# Swapping side chains in a minibinder for an ECF sigma factor

The target was an RNA polymerase sigma-70 factor of the ECF subfamily, from Bacillota.

Target sequence: MEQSIISLIQQATKGDSTAYKELFLQYQAMIYRTAYIYVNNEQDALDIVQETAYRSLLNIHRLKNPEYFKSWLIKITINCAIDFLRKRKHTTTSFLNEWDMKEYDPDVALSVSLLELVQKSLDEKEKSVVLLKYYYDYTLPVIAEILDLPLNTVKTILYRALKRLRVNVMEGSLYGE

Starting minibinder: MRFLRRIRRFFSRGGNSSKPREKEKVLEDIAKSSEELAEFFTSQSPRVYYSPLYDSLRFILFR

All structures and binding outcomes here were predicted by computer, and none was measured in an experiment.

## A31I/T42S

The double swap A31I/T42S was predicted to be tolerated, with no real gain, so the starting design stayed. In the binder's second helix, isoleucine lay against target Q50 just as alanine had. Serine lost the hydrogen bond from T42 to target E42, while binder F41 traded contact with target Y36 for A29.

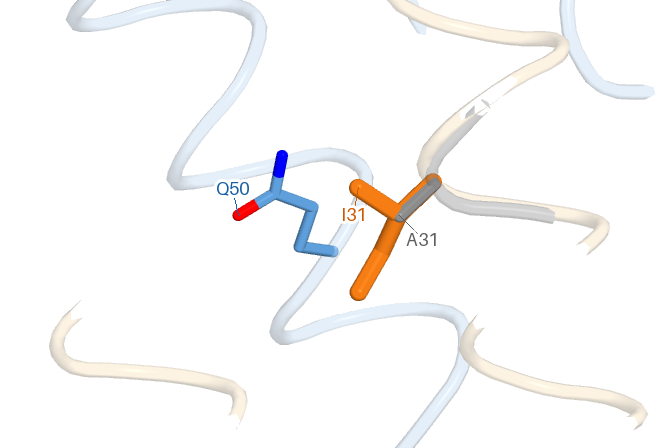
A31I beside target Q50, with the old side chain in gray, the new one in orange and the target in blue. Only one of the repeated predictions is pictured each time, with dashes for its possible hydrogen bonds; only those that persist from model to model count as bonds in the text.

## F41L/Y54W

F41L/Y54W left predicted binding about the same and was not kept. The smaller leucine in the second helix still touched target Y32 but no longer reached Y36. In the third helix, tryptophan preserved binder Y54's contact with target L114. An aromatic ring at position 41 appeared dispensable.

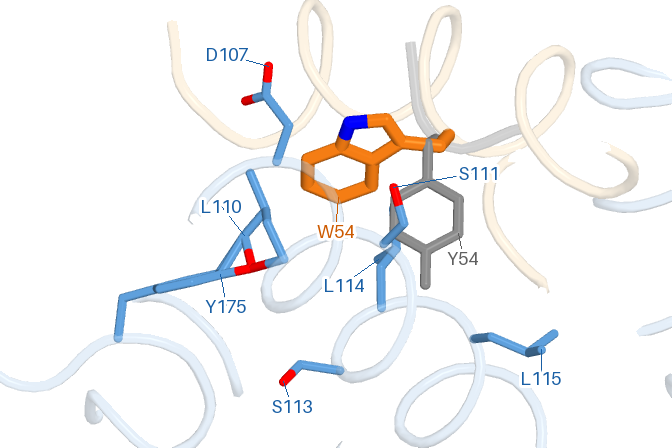
Binder swap Y54W among target residues including S111, L114 and L115.

## K23Y/F41N/Y49R

K23Y/F41N/Y49R was predicted to boost binding and became the best design so far. In the second helix, K23 had touched only target L57, whereas tyrosine also reached S17 and L58, plausibly covering the leucines better with its broad ring. N41 kept target Y32 but gave up Y36, and third-helix R49 still rested against target R33.

Elsewhere, binder R6 gained contact with target Y54 as binder F10 lost it. Hydrogen bonds formed from binder K19 to the target G15 backbone and from the binder L27 backbone to target Q50, while the binder S34 backbone lost its bond to target Q28. No single swap could be credited.

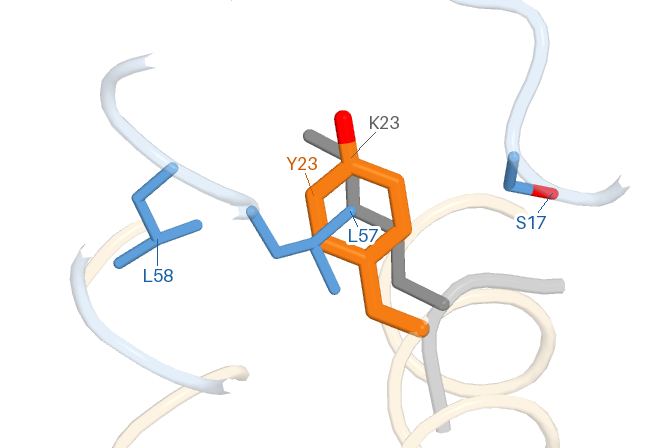
K23Y with target S17, L57 and L58.

## S56G

On its own, S56G was predicted to be neutral, and serine was retained. This third-helix residue had leaned against target Y134, which glycine only grazed, suggesting that the small side chain contributed little.

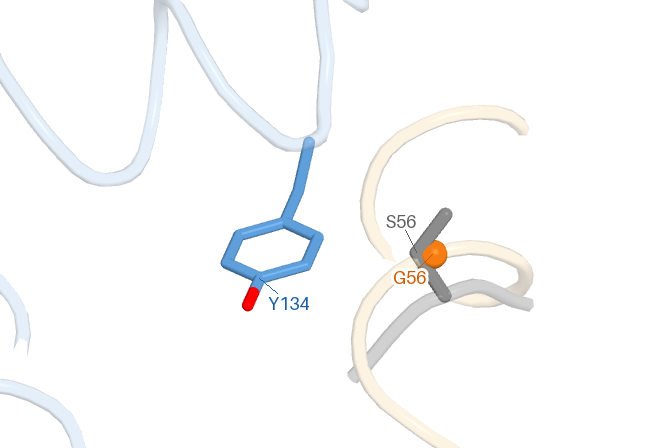
S56G next to target Y134.

## L27M

L27M was predicted to be tolerated but offered no advantage, so leucine stayed. In the second helix, methionine kept the backbone hydrogen bond to target Q50 and the contacts with target A53 and Y54, while trading target L57 for more contact with Q50. The site seemed to accept either medium-sized hydrophobic chain.

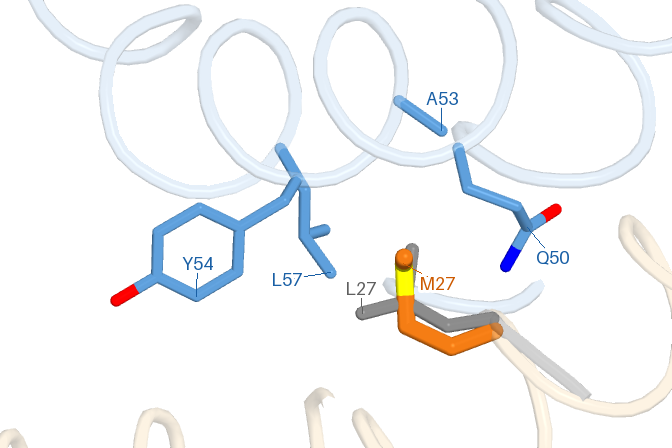
L27M with target Q50, A53, Y54 and L57.

## S34L/P46T/L61Q

Together, S34L/P46T/L61Q were predicted to be severely damaging and were discarded. Second-helix S34 had hydrogen-bonded to target Q28. In the third helix, P46 had touched target L115, and L61 had met target L165 and R166. The variant could not be placed reliably on the target, so its contacts were unknown. Crowding at 34 and added polarity at 46 and 61 were all possible causes.

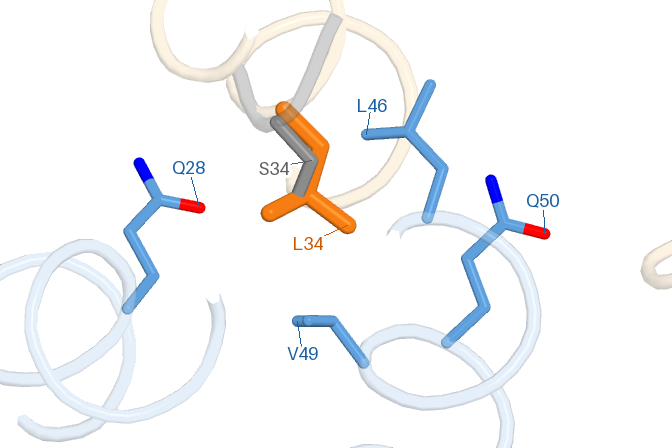
S34L with target Q28, L46, V49 and Q50.

## R2M/R6A/L53I

The variant R2M/R6A/L53I was predicted to diminish binding and was dropped. Loop position 2 had no lasting target contact either way. In the first helix, A6 still touched target Y54 but could not replace arginine's salt bridge to E51. Third-helix I53 stayed against target Y135, though binder L57 lost target V130. Either the missing charge pair or the looser hydrophobic fit might have been responsible.

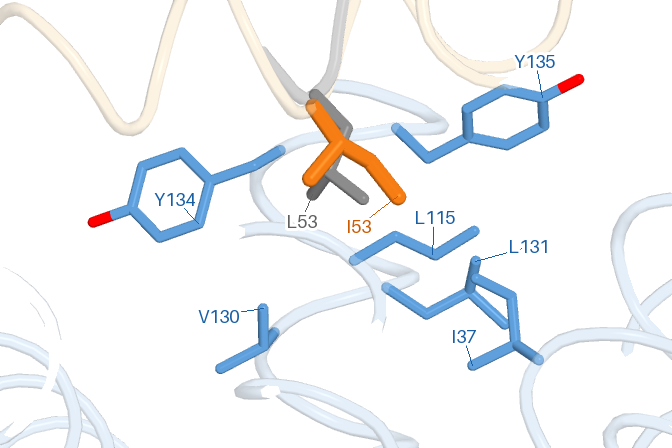
L53I among target residues including V130, Y134 and Y135.

## D29T/Y50H/L57H

D29T/Y50H/L57H was predicted to diminish binding sharply and was set aside. No trustworthy model of the complex emerged, leaving only the old contacts as clues. Second-helix D29 had formed a salt bridge with target K21. In the third helix, Y50 had hydrogen-bonded to the target R33 backbone while nestling among R33, I37, L115 and Y135, and binder L57 had met target L114, V130, Y134 and L165. Threonine removed the charge, and the polar histidines probably suited these largely hydrophobic sites poorly.

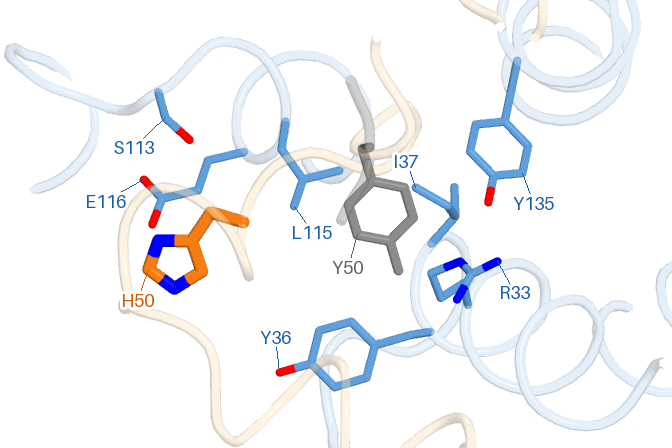
Y50H laid onto the earlier design's pose, with target residues including R33, I37, L115 and Y135.

## I7L

The swap I7L was predicted to be advantageous and was carried forward. Both isomers sat against target Y54 from the first helix, so the contacts did not explain the gain. Leucine generally favors helices more than isoleucine does, which may have helped.

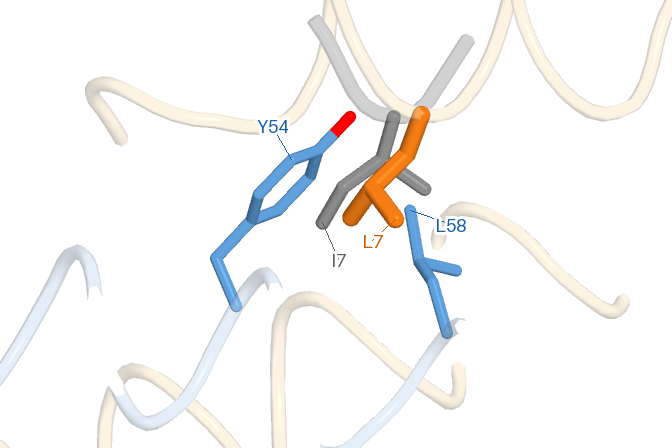
I7L beside target Y54 and L58.

## A38P/P46R

A38P/P46R was predicted to be highly damaging, and the I7L design remained the best so far. Binder A38 had fitted against target Y32, E42 and L46, but proline held none of these steadily. R46 hydrogen-bonded to target Y36 and kept V112 while losing L115.

Binder L37 gained target Y32, but binder R6, F11 and N41 lost target Y54, L58 and Y32, respectively. Proline may have distorted the second helix, although its effect was not isolated.

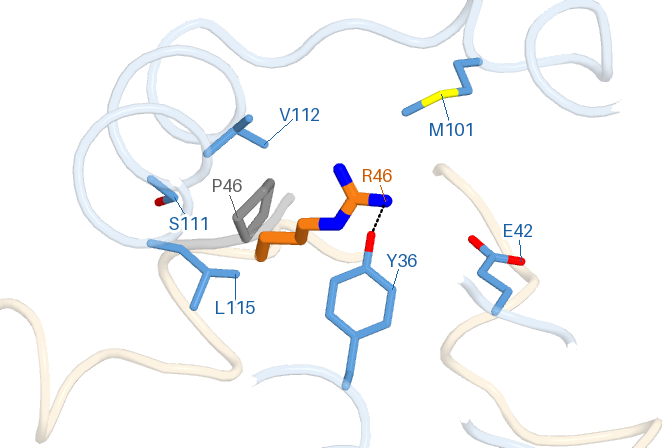
P46R with target residues including Y36, V112 and L115.

## R63Q

Predicted binding was essentially unchanged by R63Q, which was not adopted. Neither side chain engaged the target consistently from the binder's tail. A hydrogen bond appeared between binder Y54 and target S113, without evident benefit.

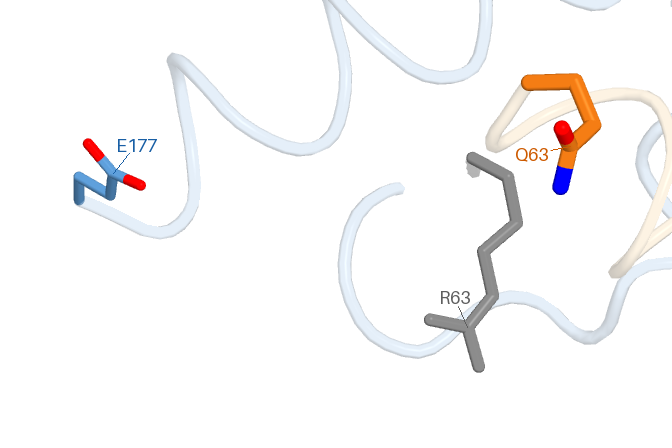
R63Q with target E177.

## L27P/Y50N

The pair L27P/Y50N was predicted to diminish binding greatly and was rejected. The binder had no dependable modelled position. Proline removed the leucine that had met target A53, Y54 and L57, and may have disrupted the second helix. Asparagine was probably too short and polar to fill tyrosine's place among target R33, I37, L115 and Y135. Either could have been enough.

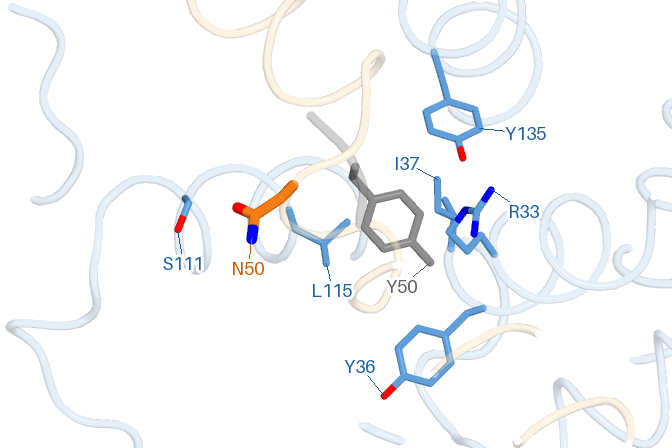
Y50N laid onto the earlier design's pose, with target residues including R33, I37, L115 and Y135.

## L27Y/L37I

L27Y/L37I, both in the second helix, was predicted to be damaging and went no further. Tyrosine kept target A53, Y54 and L57 but lost the backbone hydrogen bond to Q50. I37 added target Y32 to its contacts with Q28 and A29. Meanwhile, binder A31 lost both its hydrogen bond and its packing with target Q50, and binder Y23 lost target L58. The bulky ring may have nudged the helix away.

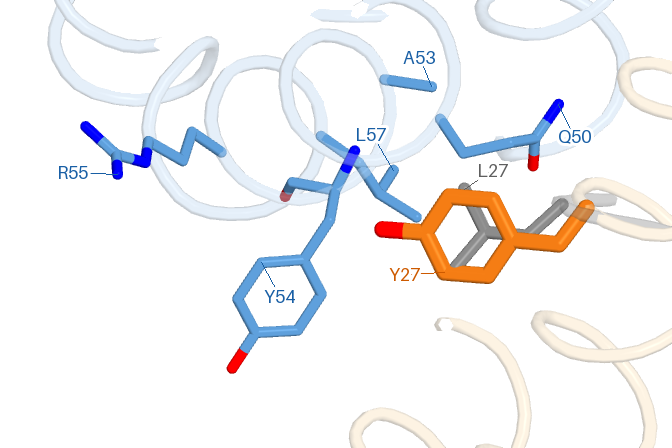
L27Y among target residues including Q50, A53, Y54 and L57.

## F3W/Y23V/Y54R

Combining F3W/Y23V/Y54R was predicted to be very damaging, and none of the swaps was kept. Every helix gave up contacts. W3 held target Q50 but lost target Y54, and V23 held target L57 but lost S17 and L58.

Binder Y54 had lain against target S111, L114 and L115, with hydrogen bonds to the target backbone, whereas arginine engaged only S111. Binder P46 also lost target L115. Reduced hydrophobic coverage was a likely cause.

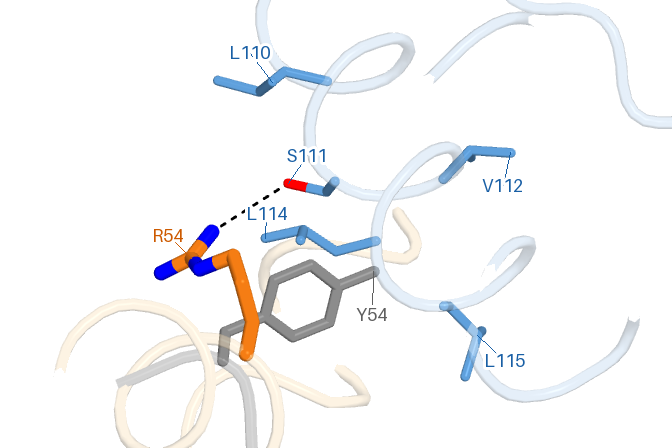
Binder swap Y54R with target residues including S111, L114 and L115.

## S34W/E35L

S34W/E35L was predicted to diminish binding and was not retained. S34 had only brushed target Q28, L46, V49 and Q50, while tryptophan hydrogen-bonded to Q28 and pressed against the others. Next door, L35 lost glutamate's faint contact with target L46.

Binder I30 and L37 gained target L25 and Y32, respectively, but binder A31 lost its hold on target Q50, and binder L57 lost target V130. The large ring seemed to win contacts at the expense of the surrounding fit.

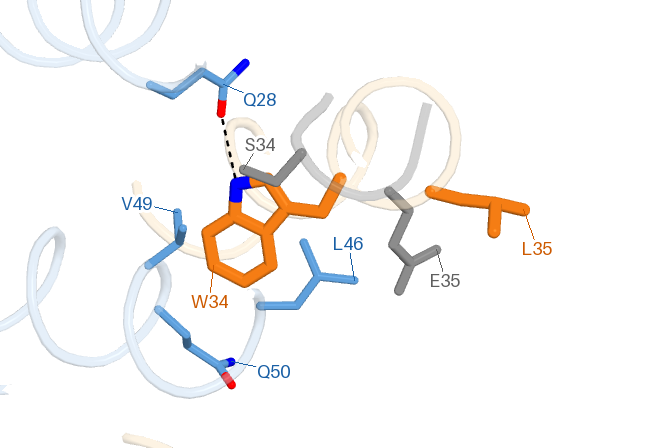
S34W/E35L with target Q28, L46, V49 and Q50.

## S34G/L37V

S34G/L37V was predicted to boost binding, making it the best design so far. Glycine only skimmed target Q28 and L46, while valine kept target Q28 and A29 and added Y32. Smaller residues may have let the second helix settle more comfortably, consistent with the setbacks in variants carrying leucine or tryptophan at 34. The swaps were not separated, however, and position 37 had also reached Y32 in variants that fared worse.

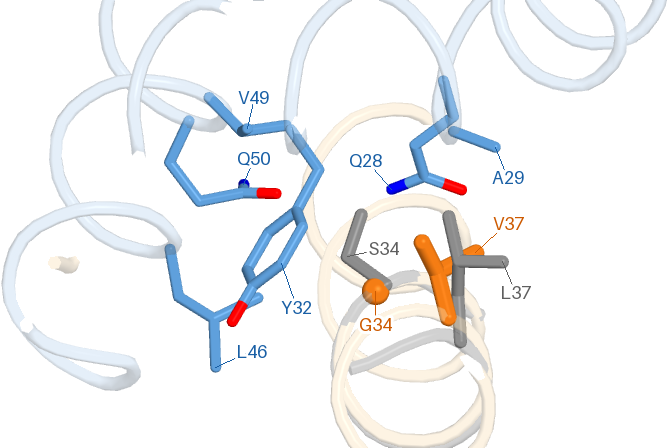
S34G/L37V with target Q28, A29, Y32, L46, V49 and Q50.

## F3A

The single swap F3A was predicted to be damaging, so phenylalanine stayed. Its ring had spanned target Q50 and Y54 from the first helix, but alanine reached only Y54. Binder R2 and R6 also ended up near target K87 and R55, respectively. Lost packing and repulsion between these positive charges could both have contributed.

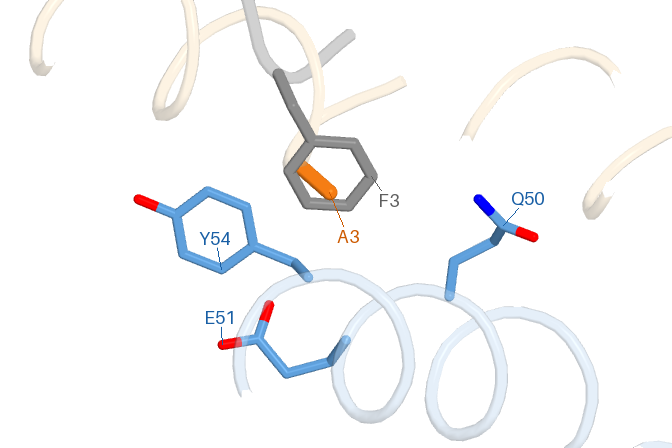
F3A with target Q50, E51 and Y54.

## R6K/L27M/R63N

R6K/L27M/R63N was predicted to diminish binding and was not adopted. Lysine kept the salt bridge to target E51 but lost target Y54. Methionine again traded target L57 for Q50, and position 63 remained unengaged. Binder F3 gained target E51, while binder A31 lost its packing against target Q50. Because L27M and a different swap at 63 had been tolerated earlier, suspicion fell on lysine, which lacks arginine's flat group for lying against a ring, though a combined effect remained possible.

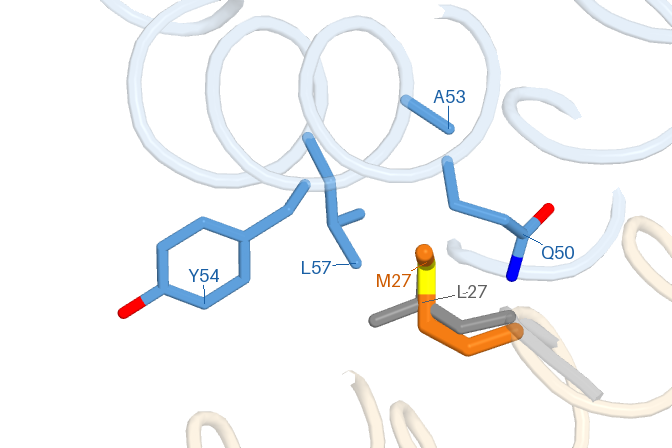
L27M beside target Q50, A53, Y54 and L57.

## The resulting design

The best design overall carried I7L/K23Y/S34G/L37V/F41N/Y49R. It was predicted to bind far better than the start, and its interface was modelled with confidence.

Final sequence: MRFLRRLRRFFSRGGNSSKPREYEKVLEDIAKSGEEVAEFNTSQSPRVRYSPLYDSLRFILFR

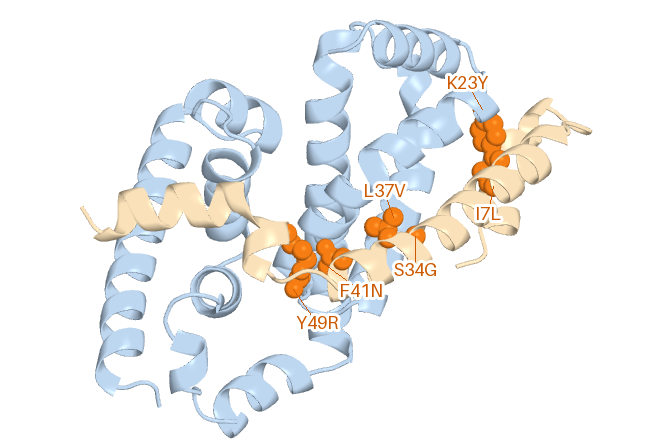
The final complex, with the target in pale blue, the binder in pale orange and side chains that differ from the start as orange spheres.

## What this target wanted from a binder

The predictions favored hydrophobic contact along all three helices, supported by salt bridges. In the first, that meant phenylalanine at 3 and leucine at 7 against target Y54, with arginine at 6 reaching both that ring and target E51.

In the second helix, they favored tyrosine at 23 over target L57 and L58, and a medium-sized hydrophobic residue at 27. Compact residues at 34, 37 and 38 suited the surface around target Q28, Y32 and L46, while binder D29 paired with target K21. In the third, the favored design kept aromatics at 50 and 54 near target L115 and leucines at 57 and 61 near target L165. Binder positions 31, 41, 42, 56 and 63 accepted the changes tried in at least one variant.

The predictions argued against prolines within the second helix, bulk at 34, a ring at 27, trimming F3, and more polar replacements for the third helix's hydrophobic anchors. Most of those warnings came from combined swaps, so they were less certain for any one position.